The target is a death-on-curing family toxin from a type II toxin-antitoxin system of Methanoregula sp.

Target sequence: MSDLSVERVVVIHNDIIEEYGGERGVRDLATIENLIYYRLDCKGTIFYKASIVLHSICTEHPFIDGNKRTAFVVADNLLKDGGYCIQTSNDEVVKFMLEVAQYTHTIASVEKWIKENAFLQTA

Starting nanobody, numbered sequentially along the chain: EVQLVESGGGLVQAGGSLGLSCSASGLISIGYVLGWYRQAPGKQREFVARISDEGYIKYADTVKGRFTISRDNAKNTVYLQMNSLKPEDTAVYYCSSLDFLFNRYWGQGTLVTVSS

Folding the sequences together gives this model.
Amino acid sequence: MSDLSVERVVVIHNDIIEEYGGERGVRDLATIENLIYYRLDCKGTIFYKASIVLHSICTEHPFIDGNKRTAFVVADNLLKDGGYCIQTSNDEVVKFMLEVAQYTHTIASVEKWIKENAFLQTA
Amino acid sequence: EVQLVESGGGLVQAGGSLGLSCSASGLISIGYVLGWYRQAPGKQREFVARISDEGYIKYADTVKGRFTISRDNAKNTVYLQMNSLKPEDTAVYYCSSLDFLFNRYWGQGTLVTVSS
Repeated sequence: MSDLSVERVVVIHNDIIEEYGGERGVRDLATIENLIYYRLDCKGTIFYKASIVLHSICTEHPFIDGNKRTAFVVADNLLKDGGYCIQTSNDEVVKFMLEVAQYTHTIASVEKWIKENAFLQTA
Repeated sequence: EVQLVESGGGLVQAGGSLGLSCSASGLISIGYVLGWYRQAPGKQREFVARISDEGYIKYADTVKGRFTISRDNAKNTVYLQMNSLKPEDTAVYYCSSLDFLFNRYWGQGTLVTVSS
């Protein structure tokens, strides 16, 4: 059961800007609310839900800055809530997130990438 | 394997200048924040400066206007130019990196001594 909330997403964004730089702030709160309250209220695996989160934040830019990093971290947090974590190289994650930001991925292709790189966190 | 190697530390008189550099290996792509921290004897390690791969820079208030951070992405190197040095700047200076996945790496440190 996910505990992802609008507040948690905004806190993640704030932490990212604090560490990585850029301008703090929500540009489009309605996008975040629609994601949390409606789009994630669906049937599907945690991988499918993580793909929606990653793709939505990365391509719809609800934040002023830090949308790529925020998208990835929120998706990873959702996977961790489900007992999974992304395990791949930093270079692979950067390459993938740049591709998503350039609109070269669909939700389906993001889900495929997540399934290929997410692993069970505990025995 | 990420490794950070600092150089340029030494003894300098108050009011003087010193340039530090940090060579990173194992960081083979963009997406890293590079920075400098310092630790004086008996004190906690404190933030000095950072620079993101997109060029966002932050300084600690105690060094603002005196220190300049820069990076050369082709050489995977970060620099700290320290001007108007004060005795309270005496510390071991550590290079640091933060990758896209929130992993933080540290160098071994280089000693800077500022004499009065």

All structures and outcomes here are in silico predictions, with binding judged by a model's score for the interface.

## Mutant 1: Ile30Asp

Ile30Asp, in CDR1, scores about level with the starting design, which remains the reference. Ile30 rests against target Val94, whereas the aspartate only grazes target Val94 and Leu98. Trading a hydrophobic side chain for a charged one makes little difference, so this contact probably contributes little.

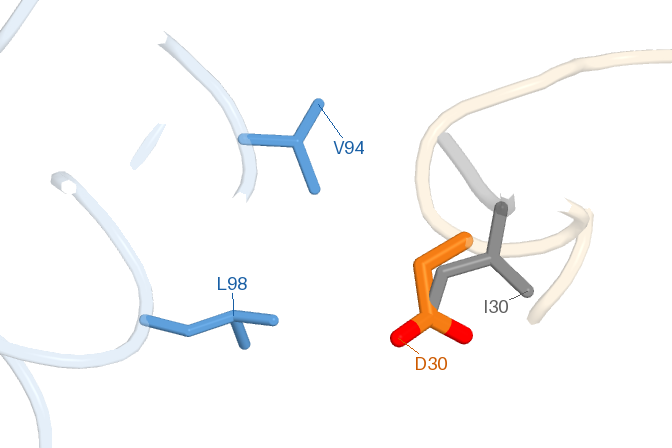
Ile30Asp beside target Val94 and Leu98, with the old side chain in gray, the new one in orange and target residues in blue. Dashes in these pictures mark polar contacts in a single prediction; some don't hold up in repeat predictions, and the text doesn't count them.

## Mutant 2: Tyr56Ile and Arg104Thr

Tyr56Ile in CDR2 and Arg104Thr in CDR3 together are far inferior by the score. In the reference, Tyr56 lies against target Gly21 and Gly22, and Arg104 forms a salt bridge with target Glu19. The mutant cannot be placed reliably on the target. Losing either the flat ring or the charge pair could be responsible.

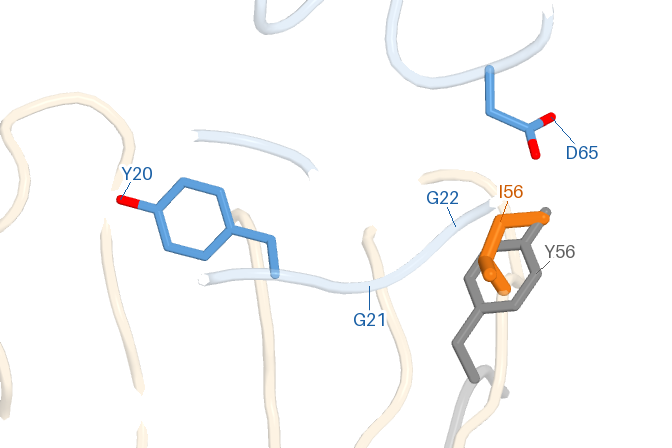
Tyr56Ile with target Tyr20, Gly21, Gly22 and Asp65.

## Mutant 3: Phe102Lys

Phe102Lys, in CDR3, leaves the score essentially unchanged and is not kept. The phenylalanine contacts a hydrophobic patch of target Ile16, Tyr20 and Val73. Lysine retains only Tyr20, adding a hydrogen bond to it through its own backbone. Elsewhere, binder Tyr32 stops packing against target Asn90, and binder Asp53 loses its salt bridge to target Arg69. The contacts do not readily explain why these losses are tolerated.

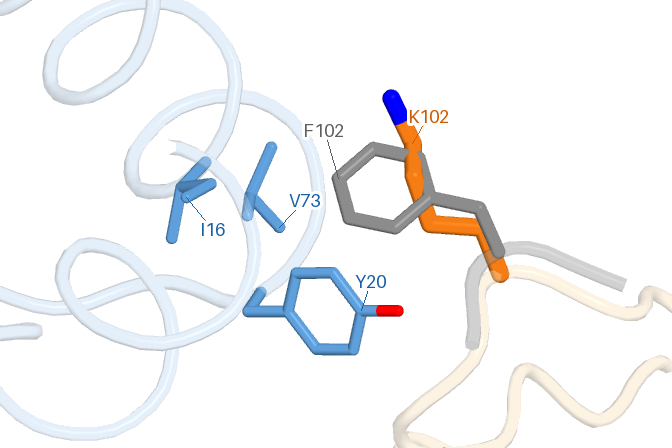
Phe102Lys with target Ile16, Tyr20 and Val73.

## Mutant 4: Arg50Asn

By the score, the CDR2 edit Arg50Asn is far inferior to the reference. Arg50 hydrogen-bonds to the backbone of target Glu18 and leans on Glu19, while the mutant has no dependable binding geometry. A short polar amide may suit this spot poorly, since burying one is costly unless it finds hydrogen-bond partners.

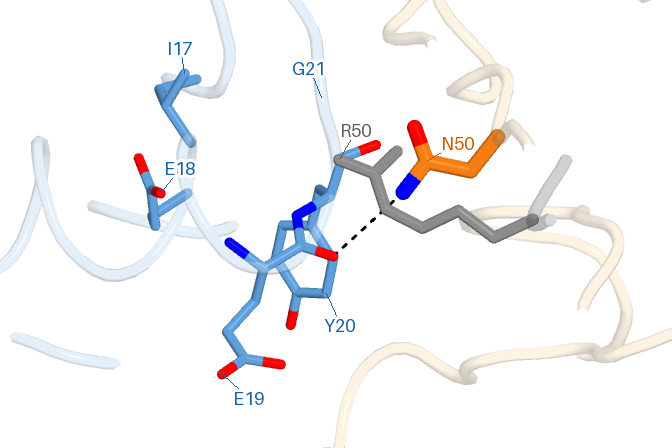
Arg50Asn with target residues Ile17 through Gly21.

## Mutant 5: Val33His

Val33His, in CDR1, also proves far inferior by the score. Valine sits directly against target Tyr20, and with histidine the model finds no convincing arrangement. The likely reading is that a larger, more polar ring does not fit beside that tyrosine.

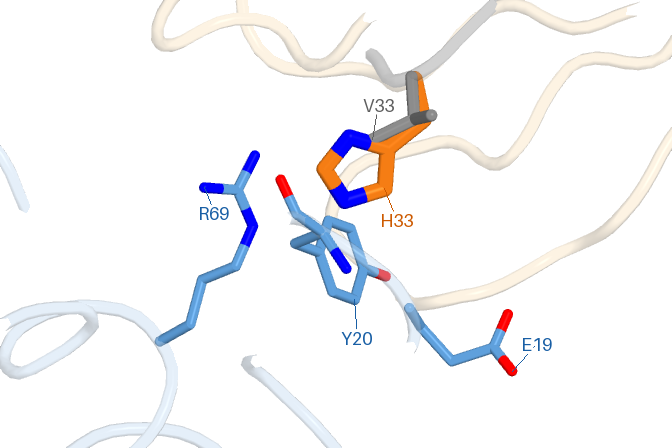
Val33His laid onto the reference pose, with target Glu19, Tyr20 and Arg69.

## Mutant 6: Leu98Val

The CDR3 edit Leu98Val is inferior by the score. Leucine reaches target Glu19 and Tyr20, but the mutant's placement is too uncertain to assign contacts. Valine is still hydrophobic, so its shorter reach or its branching close to the backbone may be the problem.

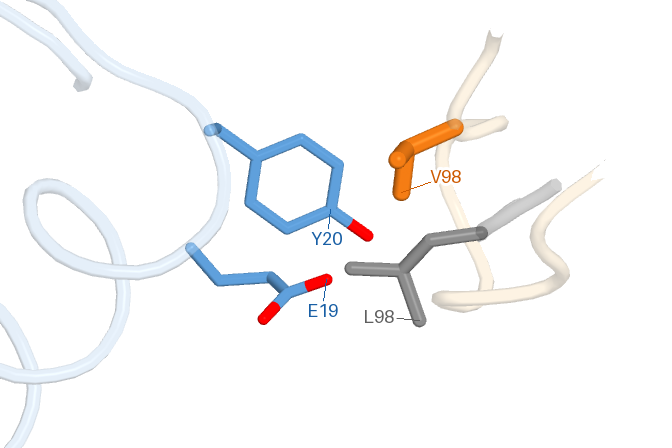
Leu98Val with target Glu19 and Tyr20.

## Mutant 7: Arg50Val

Arg50Val is superior by the score and becomes the reference. The arginine's contacts with target Glu18 and Glu19 give way to valine packing against target Tyr20 and Gly21.

The rest of CDR2 engages differently too. Binder Ser52 now touches target Tyr20 and hydrogen-bonds to target Asp65, and binder Asp53 gains a salt bridge with target Lys68. Binder Tyr56 leaves target Gly21 and Gly22, and binder Tyr32 loses its packing against target Asn90. A compact nonpolar residue seems to let the loop settle more favorably. Shortening alone is unlikely to be the reason, given how asparagine fares.

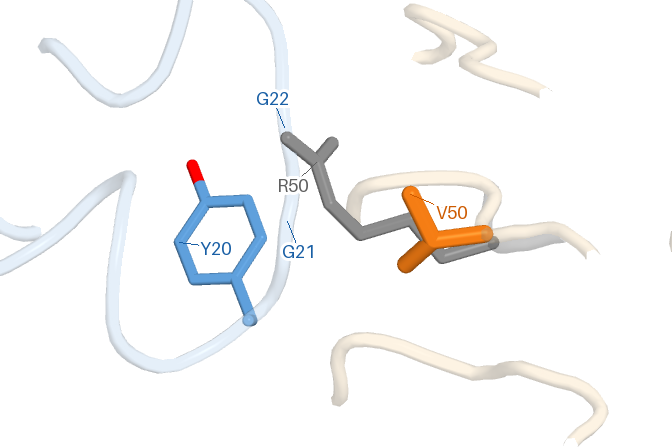
Arg50Val, with the old binder laid onto the new pose, beside target Tyr20, Gly21 and Gly22.

## Mutant 8: Lys58Tyr

Adding Lys58Tyr in CDR2 gives a design superior by the score, and it takes over as the reference. Lysine contacts only target Gly22, whereas tyrosine covers Gly22 and Glu23 and hydrogen-bonds to target Asp65. Glycine leaves the backbone exposed, which plausibly suits a flat ring, and the hydroxyl offers a partner for a carboxylate.

Elsewhere, binder Ile28 picks up target Asp91 and binder Leu98 picks up target Glu19, while binder Glu54 stops packing against target Asn67.

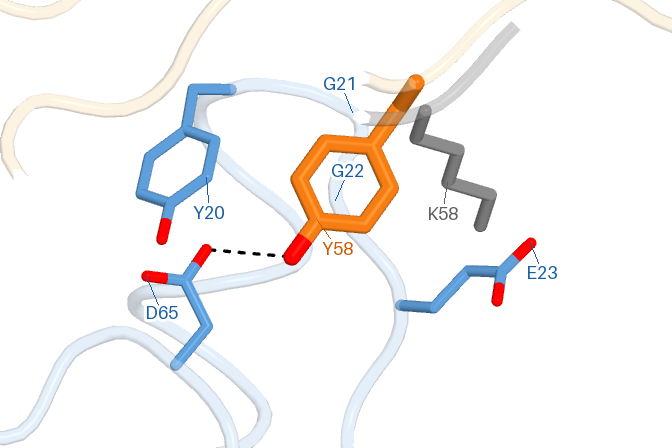
Lys58Tyr with target Tyr20 through Glu23, and Asp65.

## Mutant 9: Tyr56Leu

Tyr56Leu comes out far inferior by the score. In the current reference, Tyr56 lies against target Ile64 and Asp65 and hydrogen-bonds to the Ile64 backbone. Leucine keeps both packing contacts but cannot make that bond, and renewed packing of binder Glu54 against target Asn67 does not compensate. Hydrophobic bulk alone appears insufficient here.

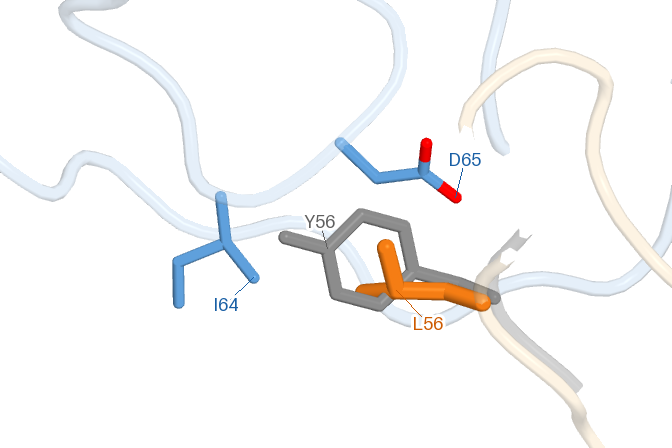
Tyr56Leu with target Ile64 and Asp65.

## Mutant 10: Ser52Asp

With Ser52Asp, the design is far inferior by the score. The small CDR2 serine fits against target Tyr20 while hydrogen-bonding to target Asp65, and the mutant yields no trustworthy complex. Aspartate would add bulk and bring a negative charge up to Asp65, so crowding and repulsion are both plausible.

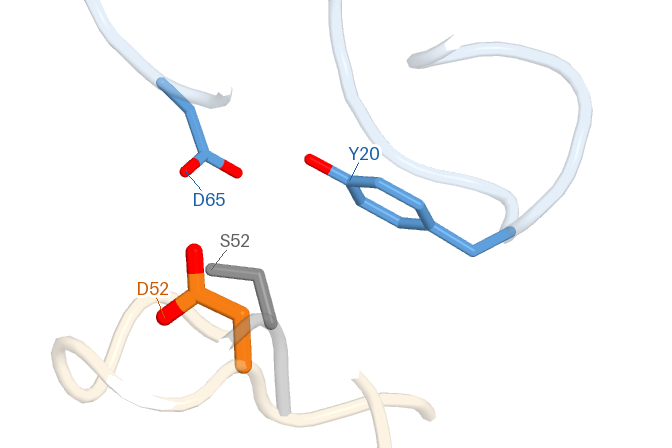
Ser52Asp laid onto the reference pose, with target Tyr20 and Asp65.

## Mutant 11: Glu54Leu

The score rates Glu54Leu, in CDR2, far inferior. Although Glu54 sits near the like charge of target Asp65, it hydrogen-bonds to the backbone of target Gly66, Asn67 and Lys68, rests on Gly66 and forms a salt bridge with Lys68. The mutant has no well-defined placement, probably because a leucine side chain can supply none of those polar interactions.

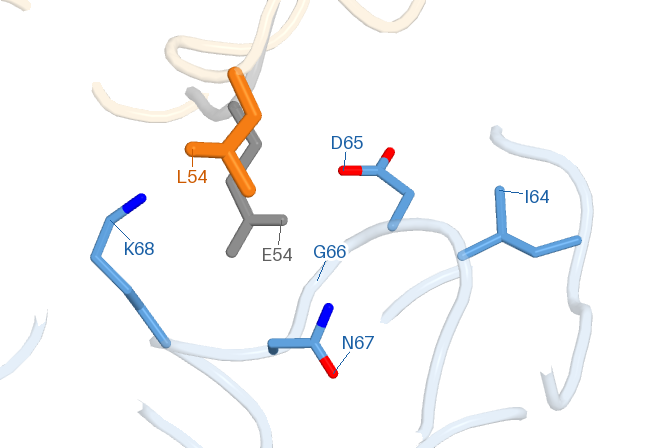
Glu54Leu laid onto the reference pose, with target Ile64 through Lys68.

## Mutant 12: Tyr56His

Tyr56His is inferior by the score. Like tyrosine, histidine touches target Ile64 and Asp65 and hydrogen-bonds to the Ile64 backbone, so the contacts do not explain the drop. The penalty is smaller than with leucine, which fits the idea that the bond helps and that tyrosine's size or geometry adds something more.

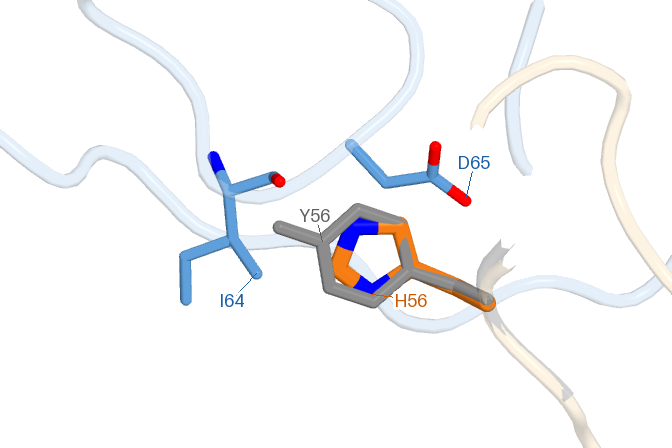
Tyr56His with target Ile64 and Asp65.

## Mutant 13: Ile28Phe and Ser52Leu

Combining Ile28Phe in CDR1 with Ser52Leu in CDR2 is far inferior by the score. In the reference, Ile28 contacts target Asp91 and Val94, and Ser52 bridges target Tyr20 and Asp65. No reliable structure of the complex emerges for the mutant. Leucine is larger than serine and lacks its hydroxyl, so the result fits a tight polar site at binder position 52, though Ile28Phe may share the blame.

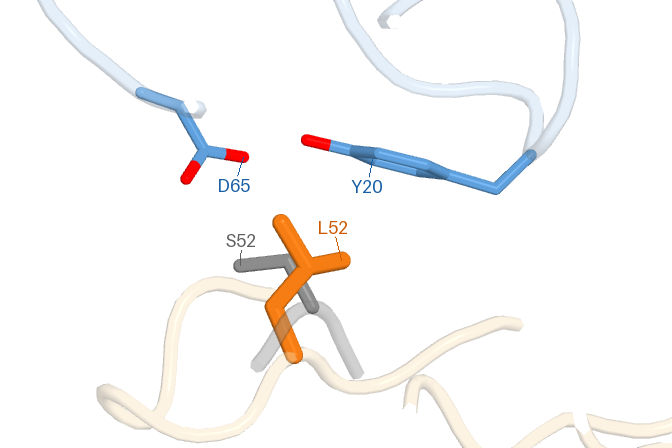
Ser52Leu laid onto the reference pose, with target Tyr20 and Asp65.

## Mutant 14: Tyr32Asp and Val33Ala

The CDR1 pair Tyr32Asp and Val33Ala is superior by the score, and both edits enter the reference. Tyr32's hydrogen bond to target Asn90 disappears, and the aspartate only brushes target Arg69. Alanine keeps valine's contact with target Tyr20.

In CDR3, the Phe100 backbone gains a hydrogen bond to target Arg69 and Phe102 now rests against the same arginine, while CDR1's Ile28 lets go of target Asp91. Smaller side chains may let CDR3 close around Arg69, and a nearby negative charge may help, but neither edit can be credited separately.

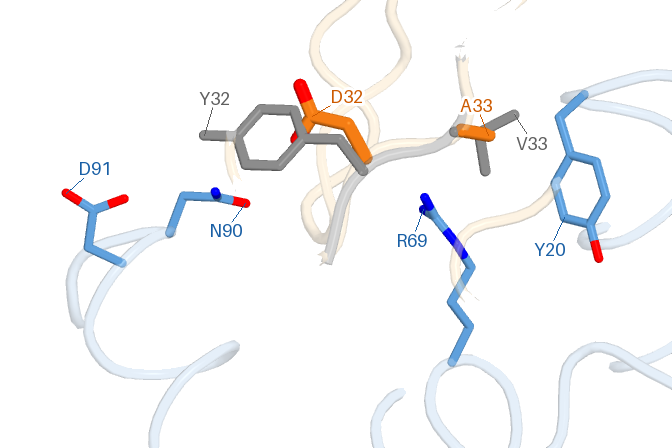
Tyr32Asp and Val33Ala with target Tyr20, Arg69, Asn90 and Asp91.

## Mutant 15: Glu54Leu

Glu54Leu, now made on the updated reference, is again far inferior by the score. The glutamate still holds the backbone of target Gly66 through Lys68 and pairs with the Lys68 charge, and the leucine version again cannot be positioned with confidence. The same result in two backgrounds strengthens the case that this polar network matters.

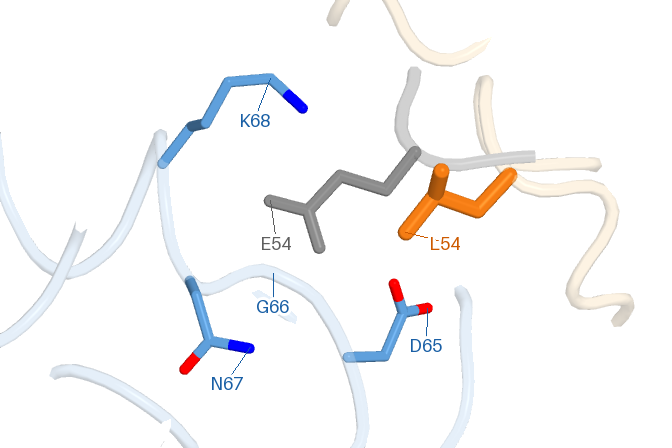
Glu54Leu with target Asp65, Gly66, Asn67 and Lys68.

## Mutant 16: Leu101Ser

In CDR3, Leu101Ser is inferior by the score. Leucine nestles against target Phe72, Asn90 and Val93, with its backbone hydrogen-bonded to Asn90. Serine keeps the Asn90 contacts and adds a side-chain hydrogen bond, but no longer reaches Phe72 or Val93. Target Arg69 also loses its bond to the binder Phe100 backbone and its contact with binder Phe102. The extra polar bond apparently cannot make up for these losses.

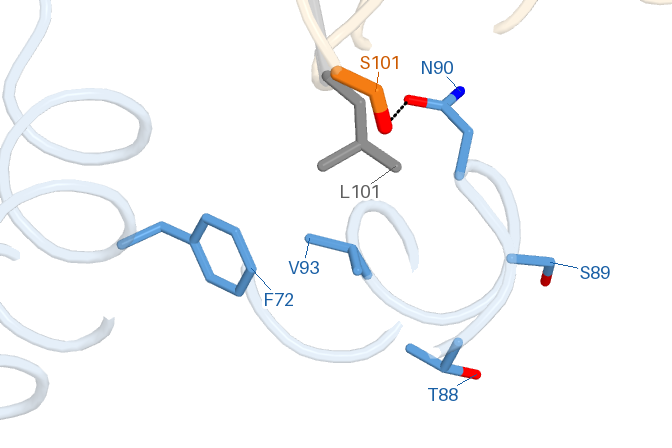
Leu101Ser with target Phe72, Thr88, Ser89, Asn90 and Val93.

## Mutant 17: Ser29Met and Leu101Phe

Ser29Met in CDR1 with Leu101Phe in CDR3 ranks as inferior by the score. Ser29 only skims target Asn90 and Val94, and methionine makes no consistent contact. Phe101 retains leucine's packing partners and adds target Ser89, but its backbone bond to target Asn90 is gone. Binder Tyr58 also stops packing against target Asp65. The larger ring may displace the CDR3 backbone, although an effect of Ser29Met cannot be excluded.

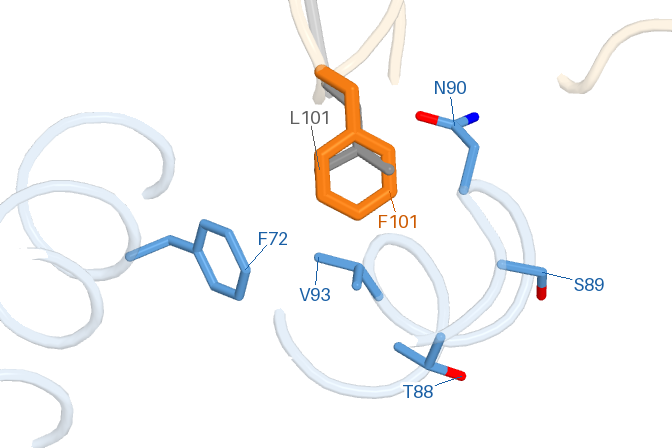
Leu101Phe with target Phe72, Thr88, Ser89, Asn90 and Val93.

## What this target wants

The best design is mutant 14, carrying Tyr32Asp, Val33Ala, Arg50Val and Lys58Tyr. It is far superior to the start by the score, and its interface is predicted with confidence.

Final sequence: EVQLVESGGGLVQAGGSLGLSCSASGLISIGDALGWYRQAPGKQREFVAVISDEGYIYYADTVKGRFTISRDNAKNTVYLQMNSLKPEDTAVYYCSSLDFLFNRYWGQGTLVTVSS

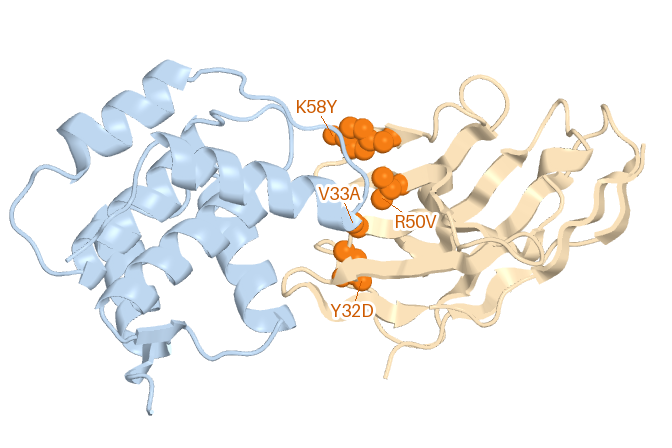
The whole final complex, with the target in pale blue, the binder in pale orange and side chains that differ from the start as orange spheres.

Around target Tyr20, the predictions favor compact binder residues: alanine or valine at 33, nonpolar valine at 50, and serine at 52, which also bonds to target Asp65. Binder position 98 does better with leucine than with valine.

Along target Ile64 to Arg69, they favor specific polar partners from CDR2. Glu54 binds the target backbone and Lys68 in the model, Asp53 pairs with target Lys68 and Arg69, and tyrosines at 56 and 58 combine ring packing with hydrogen bonds.

At target Phe72 and Val93, they favor hydrophobic CDR3 side chains whose backbone can still bond to target Asn90. Leu101 fills this role alongside Phe100, whose importance is inferred from contacts alone. Binder positions 30 and 102 look more tolerant, at least in the starting design.

For predicted binding, the things to avoid in the binder are histidine at 33, asparagine at 50, larger or acidic residues at 52, a hydrophobe at 54, and replacing Tyr56 or Leu101.